The target was a STAS/SEC14 domain-containing protein from Thalassovita, possibly just one domain of the full protein, and the binder was an antibody Fv. All structures and binding effects described here were computed, and none was measured experimentally.

Target sequence: MTVSFKILAKEDIVYFRYSGHIRAGETKALLAELTVDPDYHPKLQQLADFTEVISVELDYAKAMQAMRTTLAELKQVDYPPTPIYLAPTDVAMSFAKMICHLWDGLPMPQPIICETTDEALRFLDDPDGTLRQVISSPLLH

Starting Fv: VH: EVQLQQSGAELVRPGASVKLSCTASGFDISKRYMHWVKQRPEQGLEWIGRIRLDDGSIEYDPSFQGKATITADTSSNTAYLELSSLTSEDTAVYYCTRQWTRRGRYLDYWGQGTSVTVSS VL: DIQMTQSPASLSASVGETVTITCRASGNIGYYLAWYQQKQGKSPQLLVYNANNLADGVPSRFSGSGSGTQYSLKINSLQPEDFGSYYCQHANENLPFTFGGGTKLEVK

Computed backbone of the complex, before any changes:
Amino acid sequence: MTVSFKILAKEDIVYFRYSGHIRAGETKALLAELTVDPDYHPKLQQLADFTEVISVELDYAKAMQAMRTTLAELKQVDYPPTPIYLAPTDVAMSFAKMICHLWDGLPMPQPIICETTDEALRFLDDPDGTLRQVISSPLLH
Amino acid sequence: EVQLQQSGAELVRPGASVKLSCTASGFDISKRYMHWVKQRPEQGLEWIGRIRLDDGSIEYDPSFQGKATITADTSSNTAYLELSSLTSEDTAVYYCTRQWTRRGRYLDYWGQGTSVTVSS
Amino acid sequence: DIQMTQSPASLSASVGETVTITCRASGNIGYYLAWYQQKQGKSPQLLVYNANNLADGVPSRFSGSGSGTQYSLKINSLQPEDFGSYYCQHANENLPFTFGGGTKLEVK
């Protein structure tokens, strides 16, 4: 699976891991799974980790653009948290910037792109090291 | 092991001030929200306010503005609650308590409470 | 301001009974509700967070439910150690913390 998530209900965070070759169909399927998770609610703080992204499907942005209004409606809440993206590689940074552009013109906060885990955790508050442990773990599910 | 140790009972006169302490062990108070909660005899819980030193935030319930002053000292790992111009309505047990994380707004560890009695 | 209305104010029950305590918020607080237990002469202890998640070490006979403005705490098969007071609290990020008025659970 090239995308996965883990909800840290105690921390009020959802962590996304993107790895390998990223496909719109798998991303759409993951988001559908997220919205029916019993711990999901739309005000969860998002951390999207692009560290292990190798490449992106040629028409990924176009496929995601076609559904962006629907995705924005699913995520819309009063005062939604600003998403945090972890993008420590050039490929991850390029992917993060492409994802930011998908949300242009929608009533959603612009994500903050971090180049290191420490930078991301500074925004996310990890006093017990739980989130750092999840980010470092090779397995999410 | 996380613990919150509060100062001993206080018997004070109306109009005086009192300063209560809450010393933490097992964590750094500068990196957590520390809260104060009031409980009058046979009454429910009232939130007073909170402090977090590393981001400089201090917040109070509007009803405690001017009554309560919350401070903390990183070197002693201790939070403080000062109550001024005491009246009989200030007679209560005062709890310090820790919030999980910035977003986890739940109070996971509580001190033993400090009884304050205002006697005329 | 979110007001928390907790009911009943007091409740008598016997060991082995199942009881339900309710809490109503004056506005939508989503999942952001906690329950605390306070035994006589003791500090409050966290029981439930995010409406339906049990805190560490809390027995499974406790359960929380609800969303939006209506919430419940259910205690299945009451034990002697369950008697005391119960408080709900909203934890919505935009507002000061507010506790419900409490429910005193007494042995019948």

Numbering runs sequentially along each chain, rather than by an antibody scheme. The site on the target brought together Ala9 to Ile13, the stretch from Asp39 to Gln45, and residues around Asp125, Pro127 and Asp128, mixing acidic side chains with the basic Lys10 and Lys43. Each variant was compared with its parent, meaning the best design up to that point.

## Variant 1: CDR-L3

Light-chain E93D increased predicted affinity and became the parent. Asp93 kept the salt bridge that Glu93 had made with target Lys43, using a side chain one methylene shorter. Elsewhere, heavy-chain Tyr106 gained packing and a backbone hydrogen bond with target Lys10, and heavy-chain Trp100 met target Asp128, while heavy-chain Arg32 lost its salt bridge to that aspartate. The benefit may have come from this resettling of the interface.

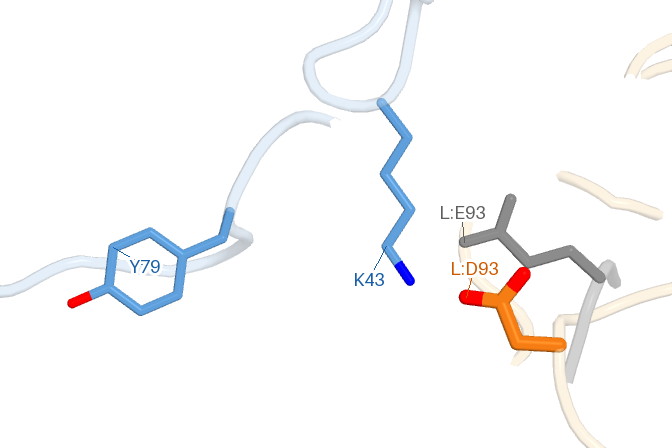
Light-chain E93D near target Lys43 and Tyr79, with the old side chain in gray, the new one in orange and target residues in blue. Each close-up shows one of several predicted models, with close polar atoms joined by dashes; the text counts only contacts that most of the models share.

## Variant 2: CDR-H3 and CDR-L1

Heavy-chain T101V + R102N + Y106D with light-chain Y31R came out far behind in the prediction. In the parent, Thr101 and Arg102 lay against target Asp125, Tyr106 against target Lys10, and Tyr31 against target His41. The variant could not be placed reliably on the target. Removing a positive charge and adding a negative one may have suited this acidic patch poorly, but no mutation was isolated.

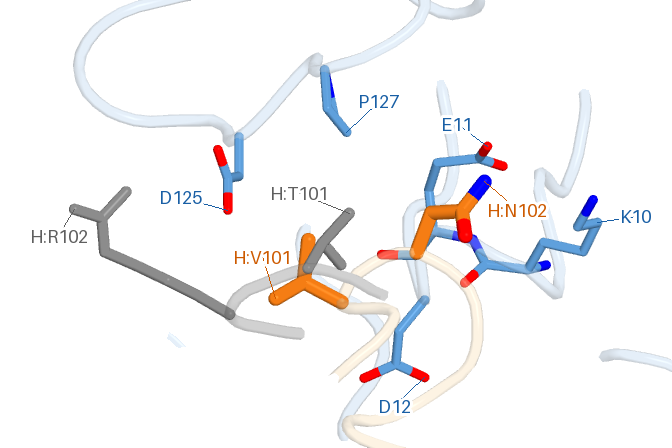
Heavy-chain T101V + R102N laid onto the parent's pose, near target Lys10, Glu11, Asp12, Asp125 and Pro127.

## Variant 3: CDR-H3 and CDR-L2

Heavy-chain T101S + R102Y + Y106F with light-chain N52T was predicted to be tolerated, finishing about level with the parent, which was kept. Ser101 still packed against target Asp125 and Pro127. Tyr102 preserved the hydrogen bond to Asp125, which came from the binder's backbone and so needed no arginine. Phe106, lacking the hydroxyl, retained packing on target Lys10 but lost the hydrogen bond. Thr52 made no lasting contact, and heavy-chain Arg32 regained its salt bridge with target Asp128.

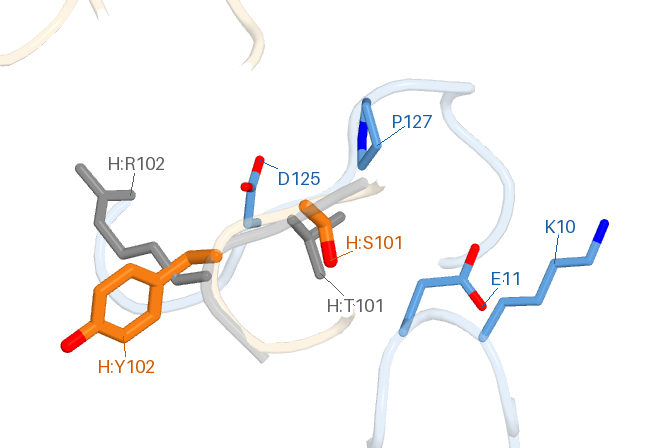
Heavy-chain T101S + R102Y beside target Lys10, Glu11, Asp125 and Pro127.

## Variant 4: CDR-H1

With heavy-chain R32Y, predicted affinity fell, so the parent stayed. The tyrosine packed on target Pro127 just as the arginine had, but heavy-chain Tyr106 stopped packing on target Lys10. Losing a positive charge near target Asp128 may also have mattered.

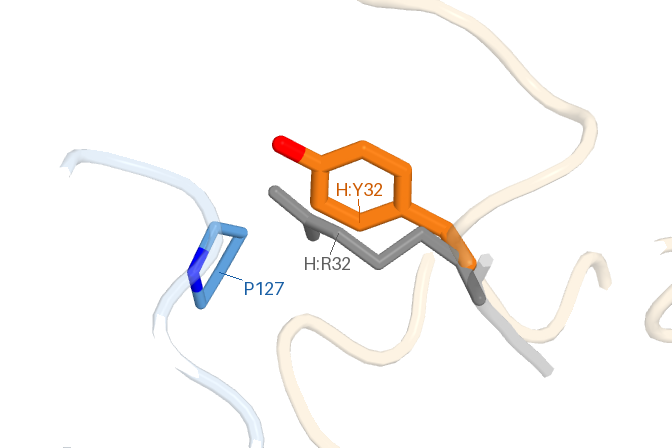
Heavy-chain R32Y next to target Pro127.

## Variant 5: CDR-H1 and the light-chain loops

Heavy-chain K31S with light-chain Y31L + N52L + D93N was predicted to be very damaging. No dependable model of the complex emerged. Lys31 had made no stable contact and Asn52 had only grazed target Pro38. Likelier causes were losing the Tyr31 ring against target His41 or neutralizing Asp93 opposite target Lys43, though these could not be separated.

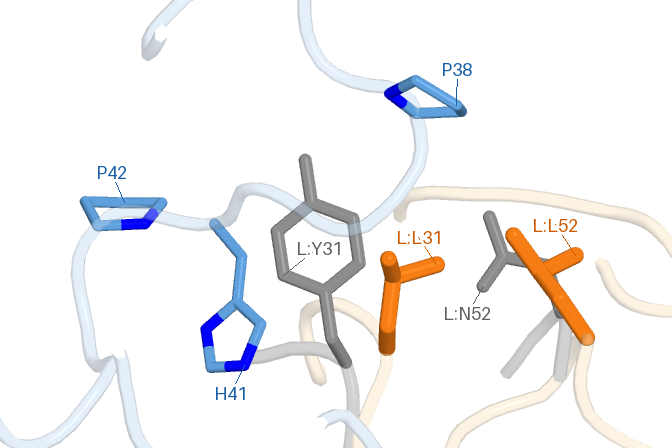
Light-chain Y31L + N52L near target Pro38, His41 and Pro42.

## Variant 6: CDR-H2, CDR-H3, CDR-L2 and CDR-L3

Predicted affinity decreased sharply for heavy-chain D55E + W100R with light-chain N52D + F97L. Of the original residues, only Trp100 had been firmly engaged, packing against target Lys10 and Asp128. The variant's binding geometry was too uncertain to show which mutation was responsible.

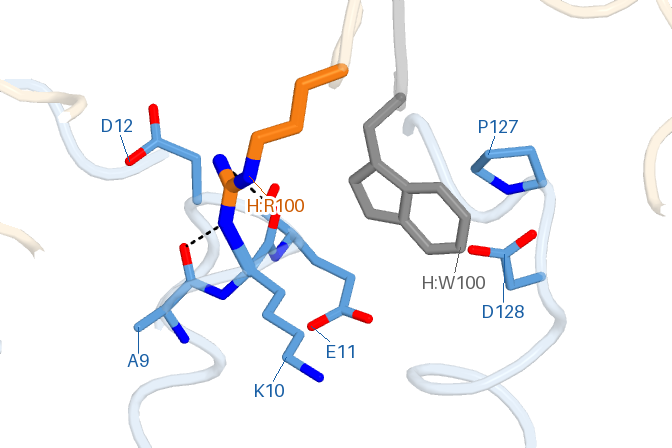
Heavy-chain W100R among target Ala9, Lys10, Glu11, Asp12, Pro127 and Asp128.

## Variant 7: CDR-H3 and CDR-L1

Heavy-chain T101P + R102D + R103S with light-chain Y32F came out well behind in the prediction, without a trustworthy pose. Arg103 had formed a salt bridge with target Asp12 and packed on target Gln45 and Pro81, beyond a serine's reach. Phe32 lacked the hydroxyl with which Tyr32 presumably hydrogen-bonded to Asp12. Asp102 could also have repelled target Asp125, and Pro101 could have distorted the loop, so blame remained unassigned.

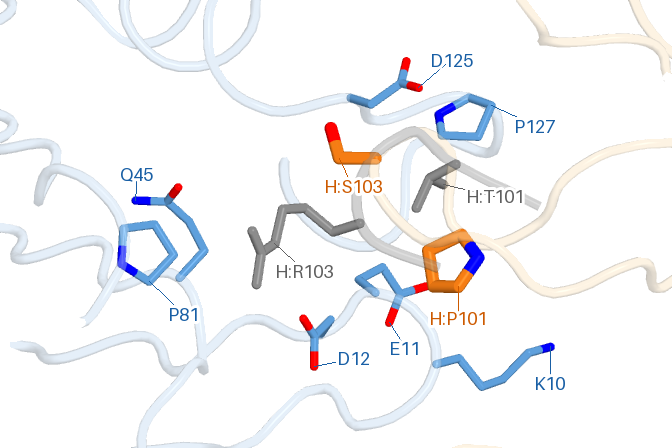
Heavy-chain R103S + T101P laid onto the parent's pose, with target Lys10, Glu11, Asp12, Gln45, Pro81, Asp125 and Pro127.

## Variant 8: CDR-H1, CDR-H3 and the light-chain framework

For heavy-chain I29V + R32Y + W100K with light-chain Y49Q, predicted affinity rose, and all these mutations were carried forward in the new parent. Where Trp100 had simply packed, Lys100 formed salt bridges with target Glu11 and Asp128 and rested against target Pro127. Gln49 replaced the tyrosine's packing on target Ala9 and Lys10 with a hydrogen bond to the Ala9 backbone. Tyr32 stayed on Pro127, and position 29 remained out of contact.

Heavy-chain Arg103 also shifted, giving up its salt bridge with target Asp12 and its bond to the Lys43 backbone for packing on Ile13 and hydrogen bonds to the Glu11 and Leu124 backbones. Heavy-chain Tyr106 lost its hydrogen bond to target Lys10. Lys100 offered an attractive explanation for the gain but was never introduced alone. R32Y had been unfavorable by itself, so it was either outweighed here or helped by its new context.

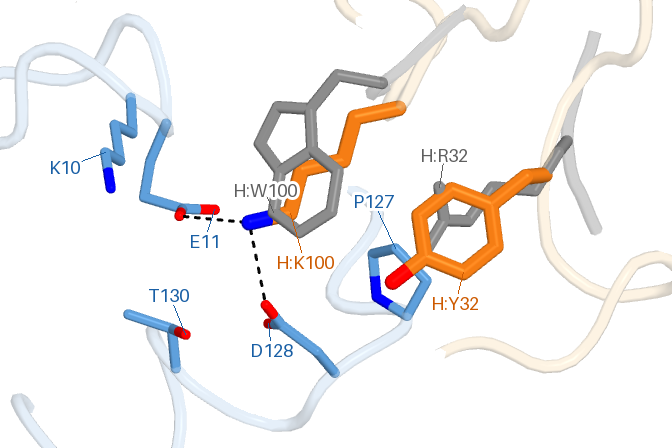
Heavy-chain W100K + R32Y with target Lys10, Glu11, Pro127, Asp128 and Thr130.

## Variant 9: CDR-L1

Light-chain N28D lowered predicted affinity steeply. Asn28 had only brushed target Asp78, and Asp28 made no lasting contact. Light-chain Asp56 lost its packing on target Lys10, while heavy-chain Tyr106 regained its bond to that residue's backbone. Repulsion from Asp78 was plausible, but the contacts hardly explained so large a drop.

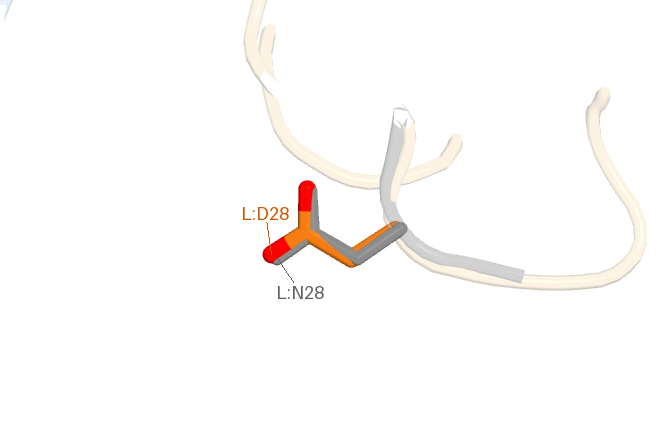
Light-chain N28D, with the parent laid onto the new pose and no target residue close enough to draw.

## Variant 10: CDR-H1, CDR-H3 and CDR-L1

Heavy-chain K31R + Y32E + Y106L with light-chain Y31R was predicted to be highly damaging, and its placement on the target was unresolved. It removed the tyrosines that had packed against target Pro127 (heavy-chain 32), Asp12 (heavy-chain 106) and His41 to Lys43 (light-chain 31). Lys31 had been peripheral, so lost aromatic packing was a reasonable suspect, although no single mutation could be blamed.

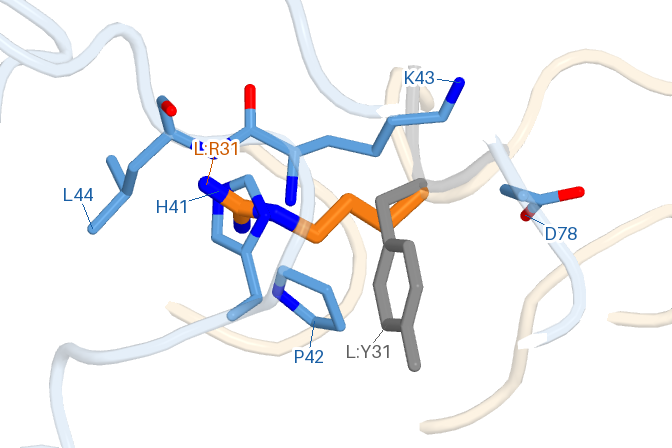
Light-chain Y31R laid onto the parent's pose, near target His41, Pro42, Lys43, Leu44 and Asp78.

## Variant 11: CDR-L2

Predicted affinity fell a long way with light-chain N52D alone. Asn52 had made only glancing contact with target Tyr40 and His41, yet the aspartate left no reliable complex. Since threonine had been tolerated here in variant 3, the added charge may have been the problem, perhaps because target Asp39 lay nearby.

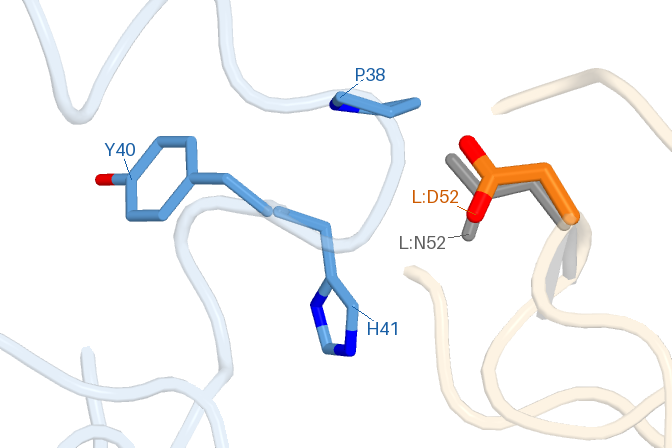
Light-chain N52D laid onto the parent's pose, beside target Pro38, Tyr40 and His41.

## Variant 12: CDR-L3

Light-chain D93E, restoring the starting residue, came out far behind in the prediction. In this background, neither acid held a stable contact with the target. In the heavy chain, however, Lys100 lost its packing on target Pro127, Arg103 its hydrogen bond to the target Asp125 backbone, and Tyr106 its bond to target Asp12. As in variant 1, the preference for aspartate appeared indirect.

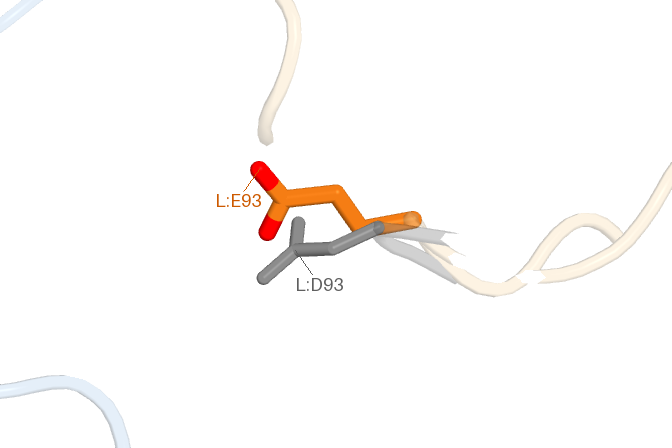
Light-chain D93E, with no target residue near enough to be drawn.

## Variant 13: CDR-H3

Heavy-chain K100R caused a large decrease in predicted affinity. Lys100 had bridged target Glu11 and Asp128, whereas the arginine variant gave no convincing pose despite having the same charge. Its broad guanidinium group may have fitted poorly where lysine's compact tip had sat. Tryptophan had been accommodated earlier, so bulk alone was an unlikely explanation.

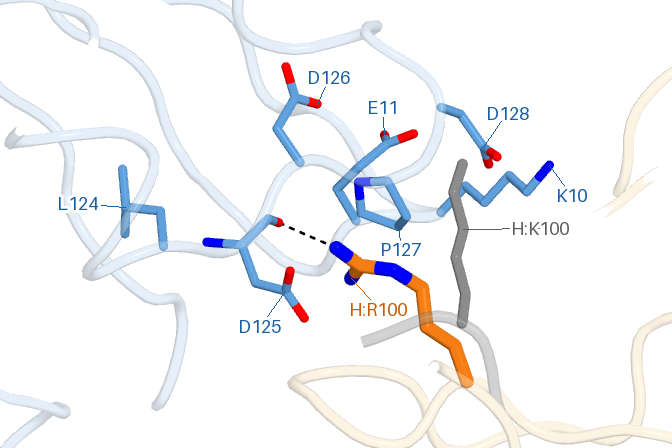
Heavy-chain K100R near target Lys10, Glu11 and Leu124 to Asp128.

## Variant 14: CDR-H2, CDR-H3 and CDR-L1

Heavy-chain R52K + R103T with light-chain N28F + Y32K was predicted to be severely damaging, and no credible arrangement was found. Arg52 had formed a salt bridge with target Asp125, and Arg103 had hydrogen-bonded to the backbones of target Glu11, Leu124 and Asp125, a span threonine could hardly cover. Lys32 also put a positive charge where Tyr32 had packed on target Lys43, while Asn28 had been marginal. Any of these mutations could have contributed.

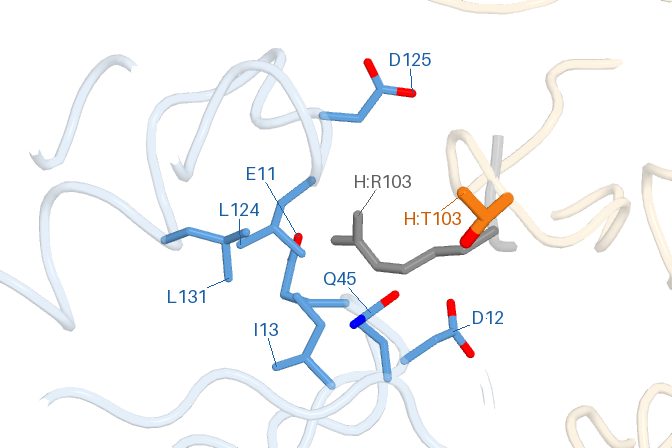
Heavy-chain R103T laid onto the parent's pose, among target Glu11, Asp12, Ile13, Gln45, Leu124, Asp125 and Leu131.

## Variant 15: CDR-H3

With heavy-chain T101Y, predicted affinity dropped sharply. Thr101 had packed against target Asp125, and the tyrosine variant could not be positioned with confidence. Serine had been tolerated in variant 3, suggesting room here for a small side chain but not an aromatic ring.

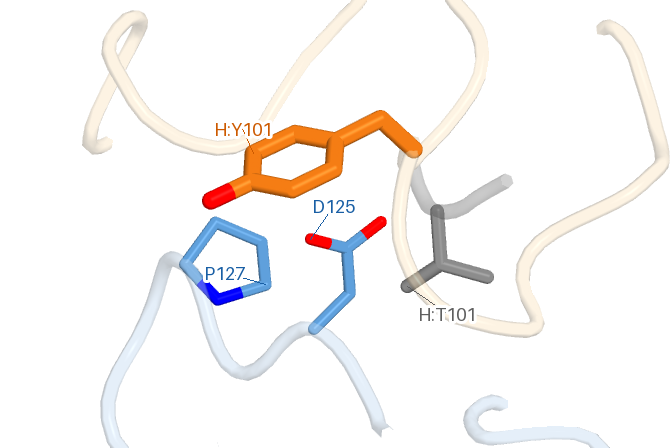
Heavy-chain T101Y laid onto the parent's pose, next to target Asp125 and Pro127.

## The resulting design

Variant 8 was the best overall, carrying heavy-chain I29V + R32Y + W100K and light-chain Y49Q + E93D. It came out ahead of the starting Fv in the prediction, although its modelled interface was only moderately certain.

Final Fv: VH: EVQLQQSGAELVRPGASVKLSCTASGFDVSKYYMHWVKQRPEQGLEWIGRIRLDDGSIEYDPSFQGKATITADTSSNTAYLELSSLTSEDTAVYYCTRQKTRRGRYLDYWGQGTSVTVSS VL: DIQMTQSPASLSASVGETVTITCRASGNIGYYLAWYQQKQGKSPQLLVQNANNLADGVPSRFSGSGSGTQYSLKINSLQPEDFGSYYCQHANDNLPFTFGGGTKLEVK

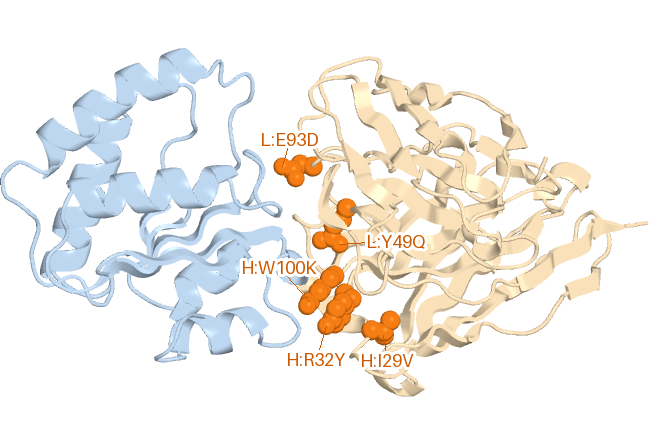
The whole final complex, with the target in pale blue, the binder in pale orange and side chains that differ from the start as orange spheres.

## What the target wanted

The predictions favored an interface centered on CDR-H3, with heavy-chain Lys100 between target Glu11 and Asp128, a small polar residue at 101, and Arg103 reaching the target backbone. Position 102 bonded through its own backbone and accepted tyrosine in one combination. Heavy-chain Arg52 paired with target Asp125, and heavy-chain Tyr106 met target Asp12. In the light chain, Tyr31 and Tyr32 covered target His41 to Lys43, while Gln49, Asn50, Asn53 and Asp56 supplied polar contacts to target Ala9, Asp12, Asp39 and Lys10, respectively. The case for keeping these arginines and tyrosines rested on modelled contacts and combined mutations.

Single mutations gave the clearest warnings. The predictions disfavored arginine at heavy-chain 100, tyrosine at heavy-chain 101, aspartate at light-chain 28 or 52, and glutamate in place of light-chain Asp93, even though those light-chain positions made little or no direct contact in the final model.